The site on this target, a TonB C-terminal domain-containing protein from Flavobacteriales, posed a problem of mixed chemistry: nonpolar side chains on its strands lay among glutamates and lysines. A binder had to cover the former while accommodating charges of both signs.

Target sequence: MAVFLLNKNTQMKQFYLMLFFGLASVGINAQEIDRFPIYPGCERYMKDNQKLNGCLQERLATDLKLYTKDDSKKNAEAKPELVKISFVIDQKGVMKDFELIESESDVASKKLLKRLDELVKYNEKRNRKIEPASYRKRSVQFKVTYLGIQNV

Starting nanobody sequence: QVQLVESGGGLVQAGGSLRLSCAASGFISNIIIQRWYRQAPGKEREWVAAIVVPFGETYYADSVKGRFTISRDNAKNTVYLQMNSLKPEDTAVYYCNVLSETSGGNVEKYWGQGTQVTVSA

Backbone model:
């Protein structure tokens, strides 16, 4: 589930935001989106926003496994725990503004946030960018909610 | 409201097998993780096994690896724990646990009331 957020808060549309259960914060305006972000490897789905979001969720999980360290296997059995976070994909296709929404443990949330920071640095070094969301042919910010599973 | 119900517990001799089942009394949306825990008398509840529903990945505590298998029936959203080569130290109340996401994006956690497994020497 994704919520489009504008840079600047306005008070209009608060009534409409109440219709989206589980969405972040009162006072954030939802902006219309023509096309969701295209995560690297998801280009074939560019005409289907639902598939773009699903592909993003799968590819992000895969990239975290491939390009970041997971210390959970050091001494003990790793139990999978759920972490829910949000972040913004900006107009340049960079992930930023990571926020914890819910986690089963502080250990799991800290691990996921650290690994996301590692992935951002990896993408920067490789000039690996997400194609930003578009509205009326303009690149716009896009808020993502991600359900991550961290082995603790 | 919705309750998880474990079944399949009982008394078995060491070296034997049991299969536990966990079913919901009602609908649970978007199940993400299904788990088994156990609690022996006088001990804290411990995690036993988990299955991550979207990709079917399974995870086990060291004490049960190679002996226990978690699985699910996708059509029924029922989870199972096949327990083989049972040992007296496996004696415990076994609990089912489910994490799900509601249509509103909230994470919901469900617990069963438990089923007793007793392994005699």
């Amino acid at each position: 589930m994704a919520v489009f957020l504008l840079n600047k808060n306005t008070q209009m549309k608060q009534f409409y935001l109440m219709l989206f259960f589980g969405l972040a914060s009162v006072g954030i305006n939802a902006q219309e989106i023509d096309r969701f972000p295209i995560y690297p490897g998801c280009e074939r789905y560019m005409k289907d926003n639902q598939k773009l979001n699903g592909c993003l969720q799968e590819r992000l999980a895969t990239d975290l496994k491939l390009y970041t360290k997971d210390d959970s296997k050091k001494n003990a059995e790793a139990k999978p725990e759920l972490v829910k976070i949000s972040f913004v994909i900006d107009q340049k296709g960079v992930m930023k503004d990571f926020e914890l929404i819910e986690s089963e443990s502080d250990v799991a949330s800290k691990k996921l946030l650290k690994r996301l920071d590692e992935l951002v640095k990896y993408n920067e070094k490789r000039n690996r960018k997400i194609e930003p969301a578009s509205y009326r042919k303009r690149s716009v910010q896009f808020k993502v909610t991600y359900l991550g599973i961290q082995n603790v | 409201q919705v309750q998880l119900v474990e079944s399949g517990g009982g008394l078995v001799q060491a070296g034997g097998s049991l299969r536990l089942s966990c079913a919901a009394s009602g609908f649970i949306s978007n199940i993400i993780i299904q788990r088994w825990y156990r609690q022996a008398p006088g001990k804290e509840r411990e995690w036993v096994a988990a299955i991550v529903v979207p990709f079917g990945e399974t995870y086990y505590a060291d004490s049960v690896k190679g002996r226990f298998t978690i699985s699910r029936d996708n059509a029924k959203n029922t989870v199972y724990l096949q327990m083989n080569s049972l040992k007296p130290e496996d004696t415990a109340v076994y609990y089912c646990n489910v994490l799900s996401e509601t249509s509103g994006g909230n994470v919901e956690k469900y617990w069963g009331q438990g089923t007793q497994v007793t392994v005699s020497a």

All structures and binding outcomes described here were computed, and none was measured. Residues are numbered sequentially along each chain, without an antibody numbering scheme.

In the starting model, the nanobody's Ile32, Ile33, Ala50, Val52, Tyr59, Leu99 and Val107 covered a patch formed by target Pro80, Leu82 and Ile149. Binder Arg35 and Lys109 paired with target Glu104, and binder Glu101 with target Lys84. Each candidate was made from, and compared with, the best design up to that point, called the parent sequence. All mutations were in the binder.

## Candidate 1

For the I32M, I33H, K109W variant, predicted binding deteriorated sharply. In the parent sequence, Ile32 and Ile33 of CDR1 lay against target Leu82 and Ile149, while Lys109 of CDR3 formed a salt bridge with target Glu104. The variant could not be placed reliably. Disturbing nonpolar contacts while removing a charge pair may have been too costly.

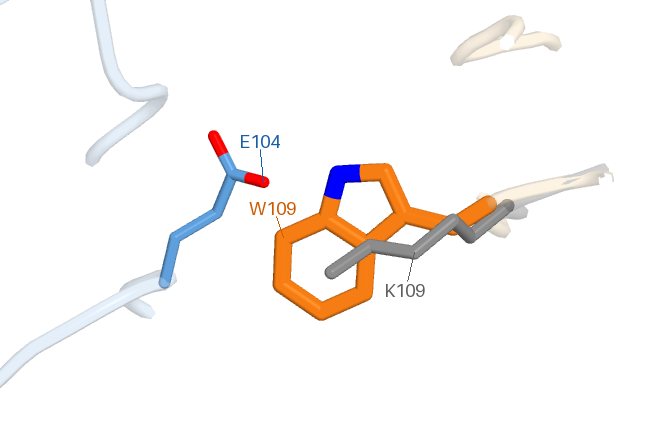
K109W on the parent's pose near target Glu104, with the old side chain gray, the new one orange and target residues blue. These views use one predicted model apiece and draw its polar contacts as dashes; some don't hold up in repeat predictions, and the text doesn't count them.

## Candidate 2

The binder was modified through V52D and Y59E, and its computed affinity fell steeply. Both CDR2 residues had rested on target Pro80, with Val52 also reaching Ile149. No dependable pose emerged, plausibly because carboxylates lose hydration against nonpolar groups and receive nothing in return.

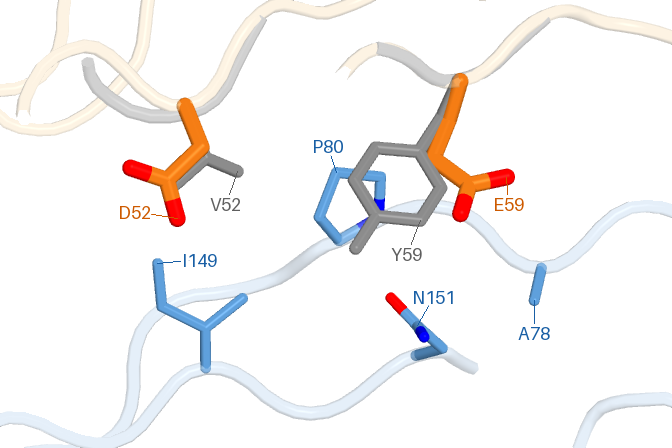
Y59E and V52D on the parent's pose, with target Ala78, Pro80, Ile149 and Asn151.

## Candidate 3

I33V, E101K and G104N made the nanobody bind far worse in the model, leaving its position uncertain. Glu101 of CDR3 had paired with target Lys84 and contacted Leu147, so a lysine there probably replaced attraction with repulsion. Valine also shortened the side chain facing target Ile149, whereas binder Gly104 had no lasting contact to lose.

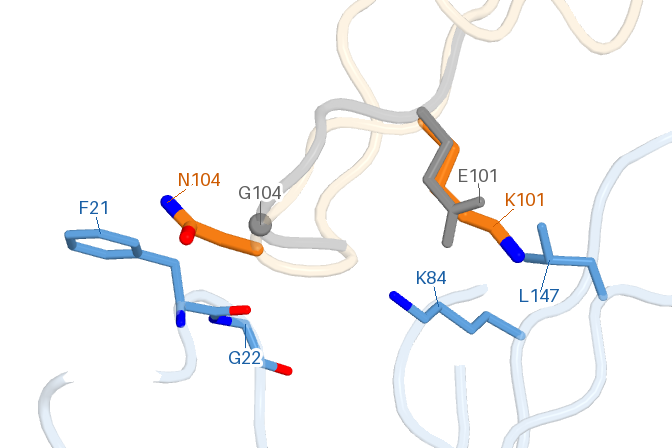
E101K and G104N on the parent's pose, with target Phe21, Gly22, Lys84 and Leu147.

## Candidate 4

V52Y with K109N amounted to a large predicted downgrade, with no well-defined complex. Tyrosine may have been too bulky for the space Val52 occupied against target Pro80 and Ile149, and neutral asparagine could not retain the salt bridge to target Glu104.

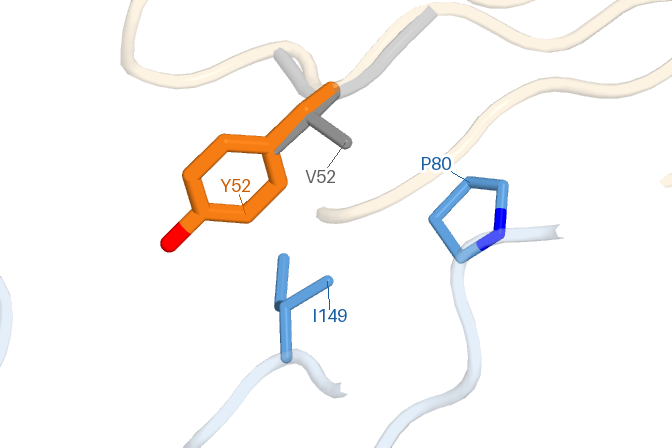
V52Y on the parent's pose, with target Pro80 and Ile149.

## Candidate 5

For the S103I, N106R variant, predicted binding improved. Neither CDR3 position had held a steady contact. Ile103 still had none, and Arg106 only grazed target Lys84 and Glu102, although its charge may have suited the nearby glutamate. Elsewhere, binder Ile33 gained contact with target Glu81 and Lys109 settled against Glu104, while binder Lys65 stopped resting on Glu77. These small changes did not clearly explain the gain. The candidate became the parent sequence.

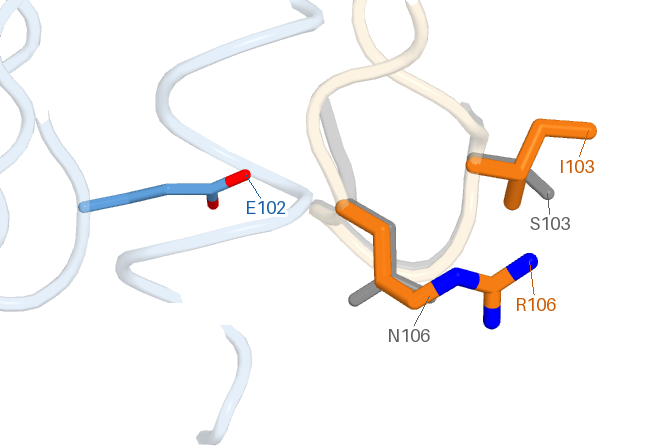
N106R and S103I near target Glu102, with the old binder overlaid on the new pose.

## Candidate 6

With A50I, F55N and K109H introduced, modelled affinity fell. The larger Ile50 in CDR2 added target Lys79 to its Pro80 contact, but the pose shifted and binder Ile33 lost Glu81. His109 merely brushed target Glu104, forfeiting the salt bridge, and position 55 made no stable contact before or after. A new hydrogen bond from binder Lys65 to the backbone of target Ala76 apparently did not compensate.

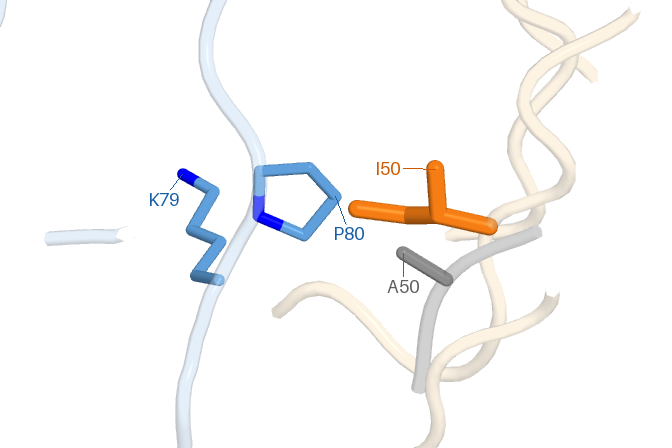
A50I with target Lys79 and Pro80.

## Candidate 7

R35E, E57L and Y59L made predicted binding much poorer, and no reliable pose remained. Reversing the charge of Arg35 in CDR1 would have set a carboxylate against its former partner, target Glu104, a likely source of repulsion. Glu57 had only skimmed target Lys65, while Tyr59 had lain against Pro80 and Asn151. The separate effects were unresolved.

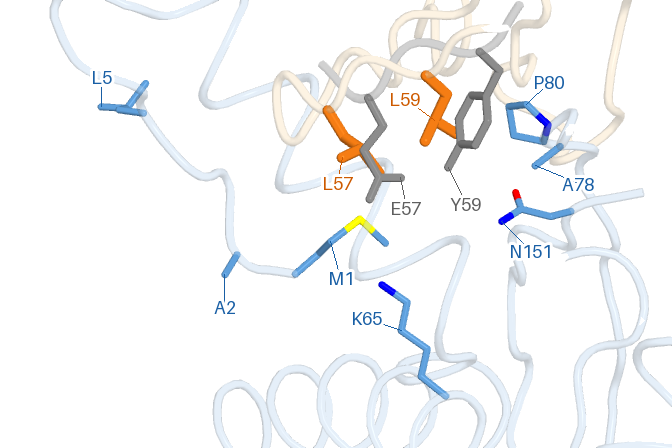
Y59L and E57L with target residues including Lys65, Ala78, Pro80 and Asn151.

## Candidate 8

I33Y with Y59I represented a severe downgrade in computed binding. Ile33 had fitted against target Glu81 and Ile149, and Tyr59 against Pro80 and Asn151. The model found no convincing arrangement for the variant, perhaps because adding a ring at one position and removing one at the other spoiled the fit around the patch.

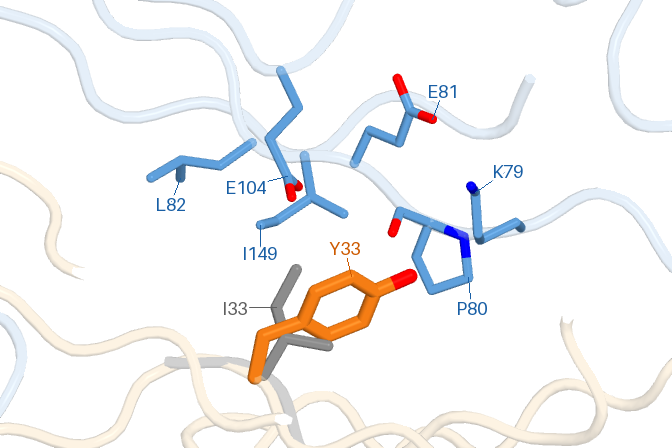
I33Y on the parent's pose, with target Lys79, Pro80, Glu81, Leu82, Glu104 and Ile149.

## Candidate 9

For the I33S, K109A variant, binding was expected to deteriorate greatly. Serine offered little nonpolar surface to replace Ile33 against target Glu81 and Ile149, and alanine had neither the reach nor the charge to pair with target Glu104. Either loss could have contributed to the absence of a trustworthy pose.

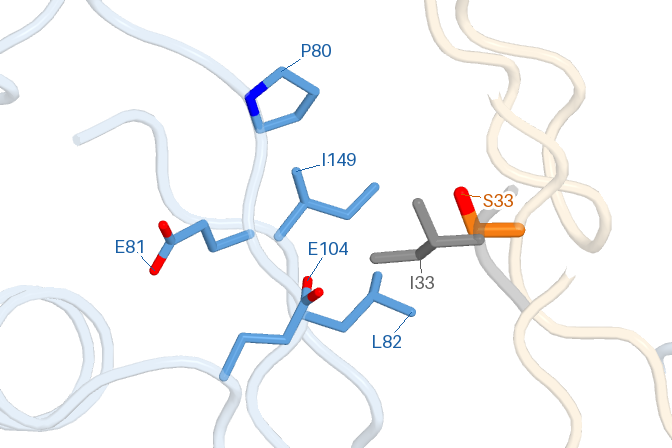
I33S with target Pro80, Glu81, Leu82, Glu104 and Ile149.

## Candidate 10

The mutations I33Y, F55W and E57R were applied, and predicted affinity declined. Tyr33 kept target Ile149, gave up Glu81, reached Leu82 and hydrogen-bonded to the Pro80 backbone. In CDR2, previously little engaged at these positions, Trp55 met target Gly54 and Gln57, and Arg57 met Ala61. However, the binder shifted, and Ala50 and Val52 left target Pro80 as framework Trp47 moved onto it. The new contacts seemed to come at the expense of the original fit.

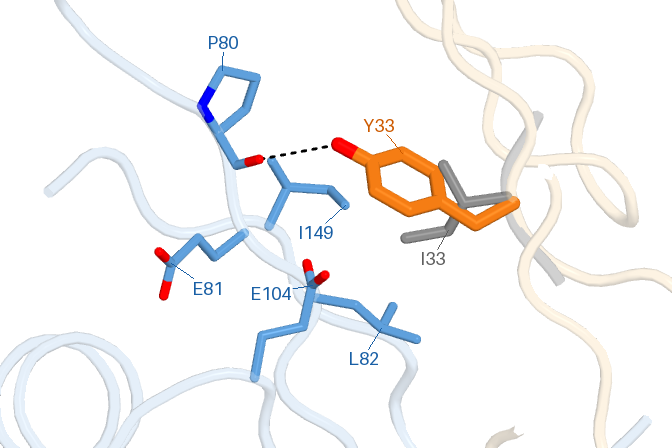
I33Y with target Pro80, Glu81, Leu82, Glu104 and Ile149, the old binder overlaid on the new pose.

## Candidate 11

Y59S, L99R and V107L made the nanobody bind better, according to the model. In CDR3, Arg99 preserved leucine's contacts with target Leu82 and Glu104 and added salt bridges to Glu102 and Glu104, while binder Lys109 lost its own. Leu107 extended valine's coverage of target Leu82 and Glu102 to Lys84 and Leu147, and binder Ile33 exchanged Glu81 for Leu82. Ser59 only lightly touched target Ala78 and Pro80, so the tyrosine ring was dispensable in this setting. Broader packing and the new charge pairs may both have helped. All three mutations were carried forward.

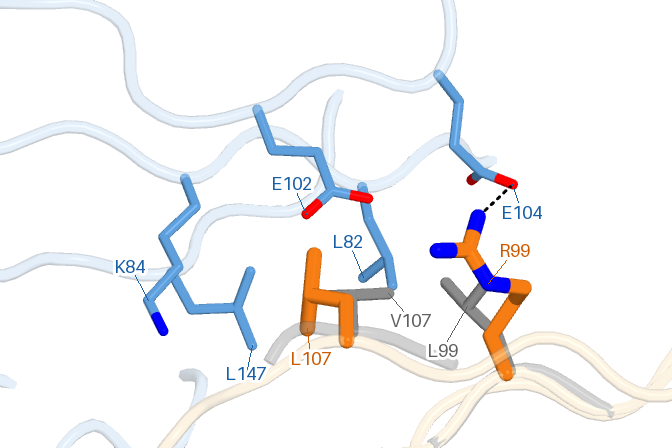
V107L and L99R with target Leu82, Lys84, Glu102, Glu104 and Leu147, the old binder overlaid on the new pose.

## Candidate 12

V52I with I103S was approximately neutral for predicted binding. Ile52 kept target Ile149 but lost Pro80, and restoring serine at 103 removed only a glancing contact with target Asn7. Barring offsetting effects, position 52 tolerated a slightly larger aliphatic group and Ile103 contributed little. The parent sequence was retained.

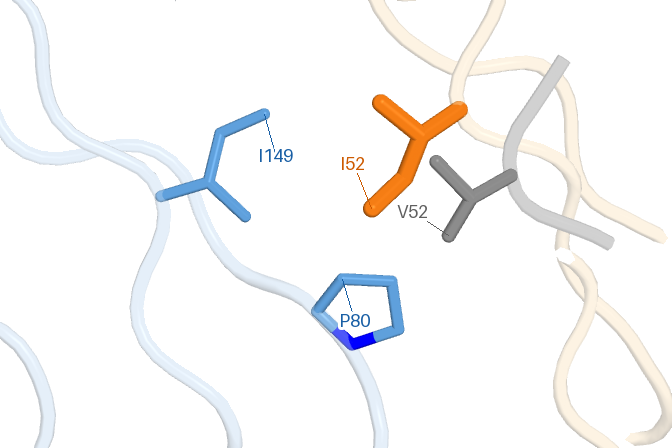
V52I with target Pro80 and Ile149.

## Candidate 13

For the R99A, G104S variant, modelled binding improved. Ala99 still touched target Leu82, but arginine's salt bridges to Glu102 and Glu104 were gone. Binder position 104 remained without a steady contact. As the pose shifted, binder Ile33 regained target Glu81, and Leu107 gave up Leu147 while forming a backbone hydrogen bond with Glu102. The smaller residue may have allowed better seating, though its effect was not separated from that of Ser104. This became the parent sequence.

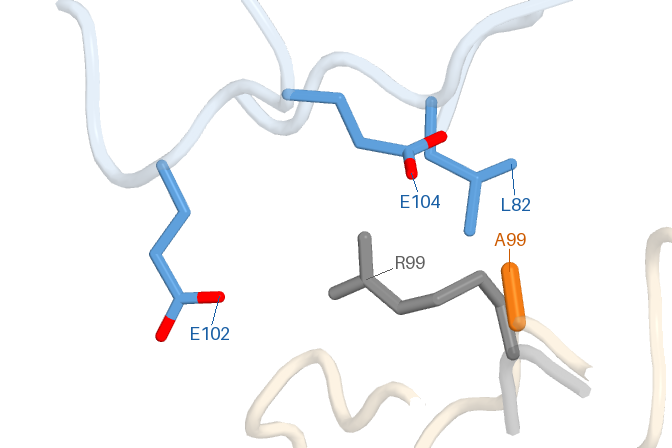
R99A with target Leu82, Glu102 and Glu104.

## Candidate 14

The binder was altered by I33F and A99N, and its computed affinity dropped markedly. Phe33 kept target Pro80 and Leu82 and exchanged Glu81 for Ile149, while Asn99 put a polar amide against Leu82. The pose moved, and binder Ala50 and Val52 lost Pro80 as Trp47 gained it. The same rearrangement had accompanied Tyr33 in candidate 10, suggesting that a ring at position 33 displaced CDR2.

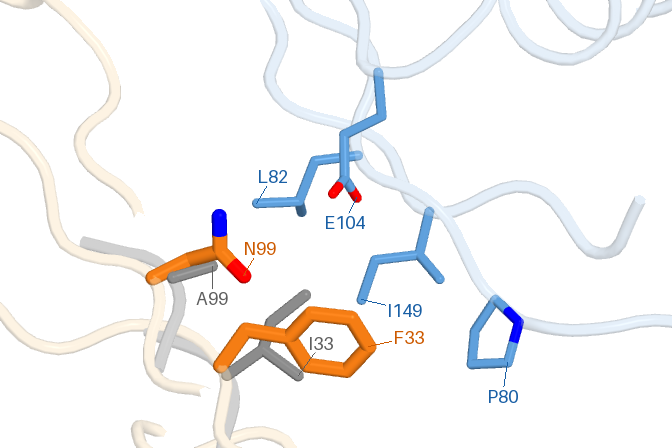
I33F and A99N with target Pro80, Leu82, Glu104 and Ile149, the old binder overlaid on the new pose.

## Candidate 15

A99G and S100G made predicted binding weaker. Without alanine's methyl group, position 99 scarcely reached target Leu82, and position 100 remained marginal there. Binder Ile33 lost target Glu81 and Val52 lost Pro80, although Trp47 gained Pro80. Besides removing packing, consecutive glycines may have loosened CDR3.

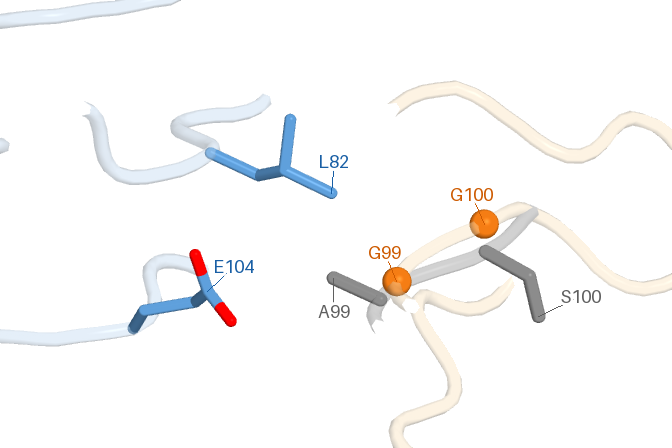
A99G and S100G with target Leu82 and Glu104.

## Candidate 16

I33T with R106L constituted a major predicted downgrade. Of isoleucine's partners, target Pro80, Glu81 and Leu82, the smaller and more polar Thr33 kept only Leu82. Leu106 grazed target Lys84 and Glu102 as arginine had, but without a charge. The pose shifted, costing binder Arg35 its hydrogen bond to the Pro80 backbone and Ala99 its Leu82 contact. The contact losses pointed toward position 33, without excluding a role for Arg106.

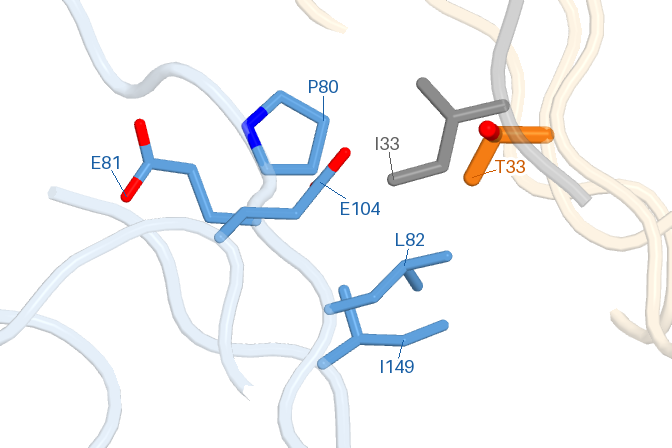
I33T with target Pro80, Glu81, Leu82, Glu104 and Ile149.

## What the predictions favored

Candidate 13 was the best design overall, carrying Y59S, L99A, S103I, G104S, N106R and V107L relative to the start. Its interface was modelled confidently, and its predicted binding far exceeded that of the starting nanobody.

Final sequence: QVQLVESGGGLVQAGGSLRLSCAASGFISNIIIQRWYRQAPGKEREWVAAIVVPFGETSYADSVKGRFTISRDNAKNTVYLQMNSLKPEDTAVYYCNVASETISGRLEKYWGQGTQVTVSA

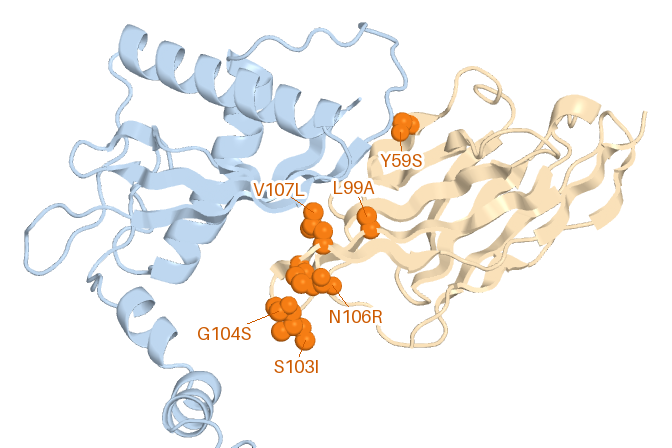
The final complex, with the target pale blue, the binder pale orange and side chains that differ from the start as orange spheres.

The predictions favored aliphatic side chains of modest size over target Pro80 and Leu82. Binder Ile32, Ile33, Ala99 and Leu107 surrounded Leu82, while Ile33, Ala50 and Val52 covered Pro80, and Trp47 lay along target Glu77, Ala78 and Lys79. Around this core they favored complementary charges: binder Arg35 and Lys109 for target Glu104, and binder Glu101 for Lys84. Hydrogen bonds involving backbone atoms linked binder Arg35, Gly105 and Leu107 to target Pro80, Lys84 and Glu102, respectively.

Because every candidate combined mutations, preferences at single positions remained inferences. Ile33 appeared worth keeping, since every candidate that replaced it fared worse, whether the substitute was smaller, polar or aromatic. Position 99 accepted leucine, arginine and alanine, so extra salt bridges there were not required. The predictions disfavored candidates with carboxylates facing target Pro80, a ring at binder position 52, asparagine or glycine at 99, reversed charges at 35 or 101, or a replacement for Lys109.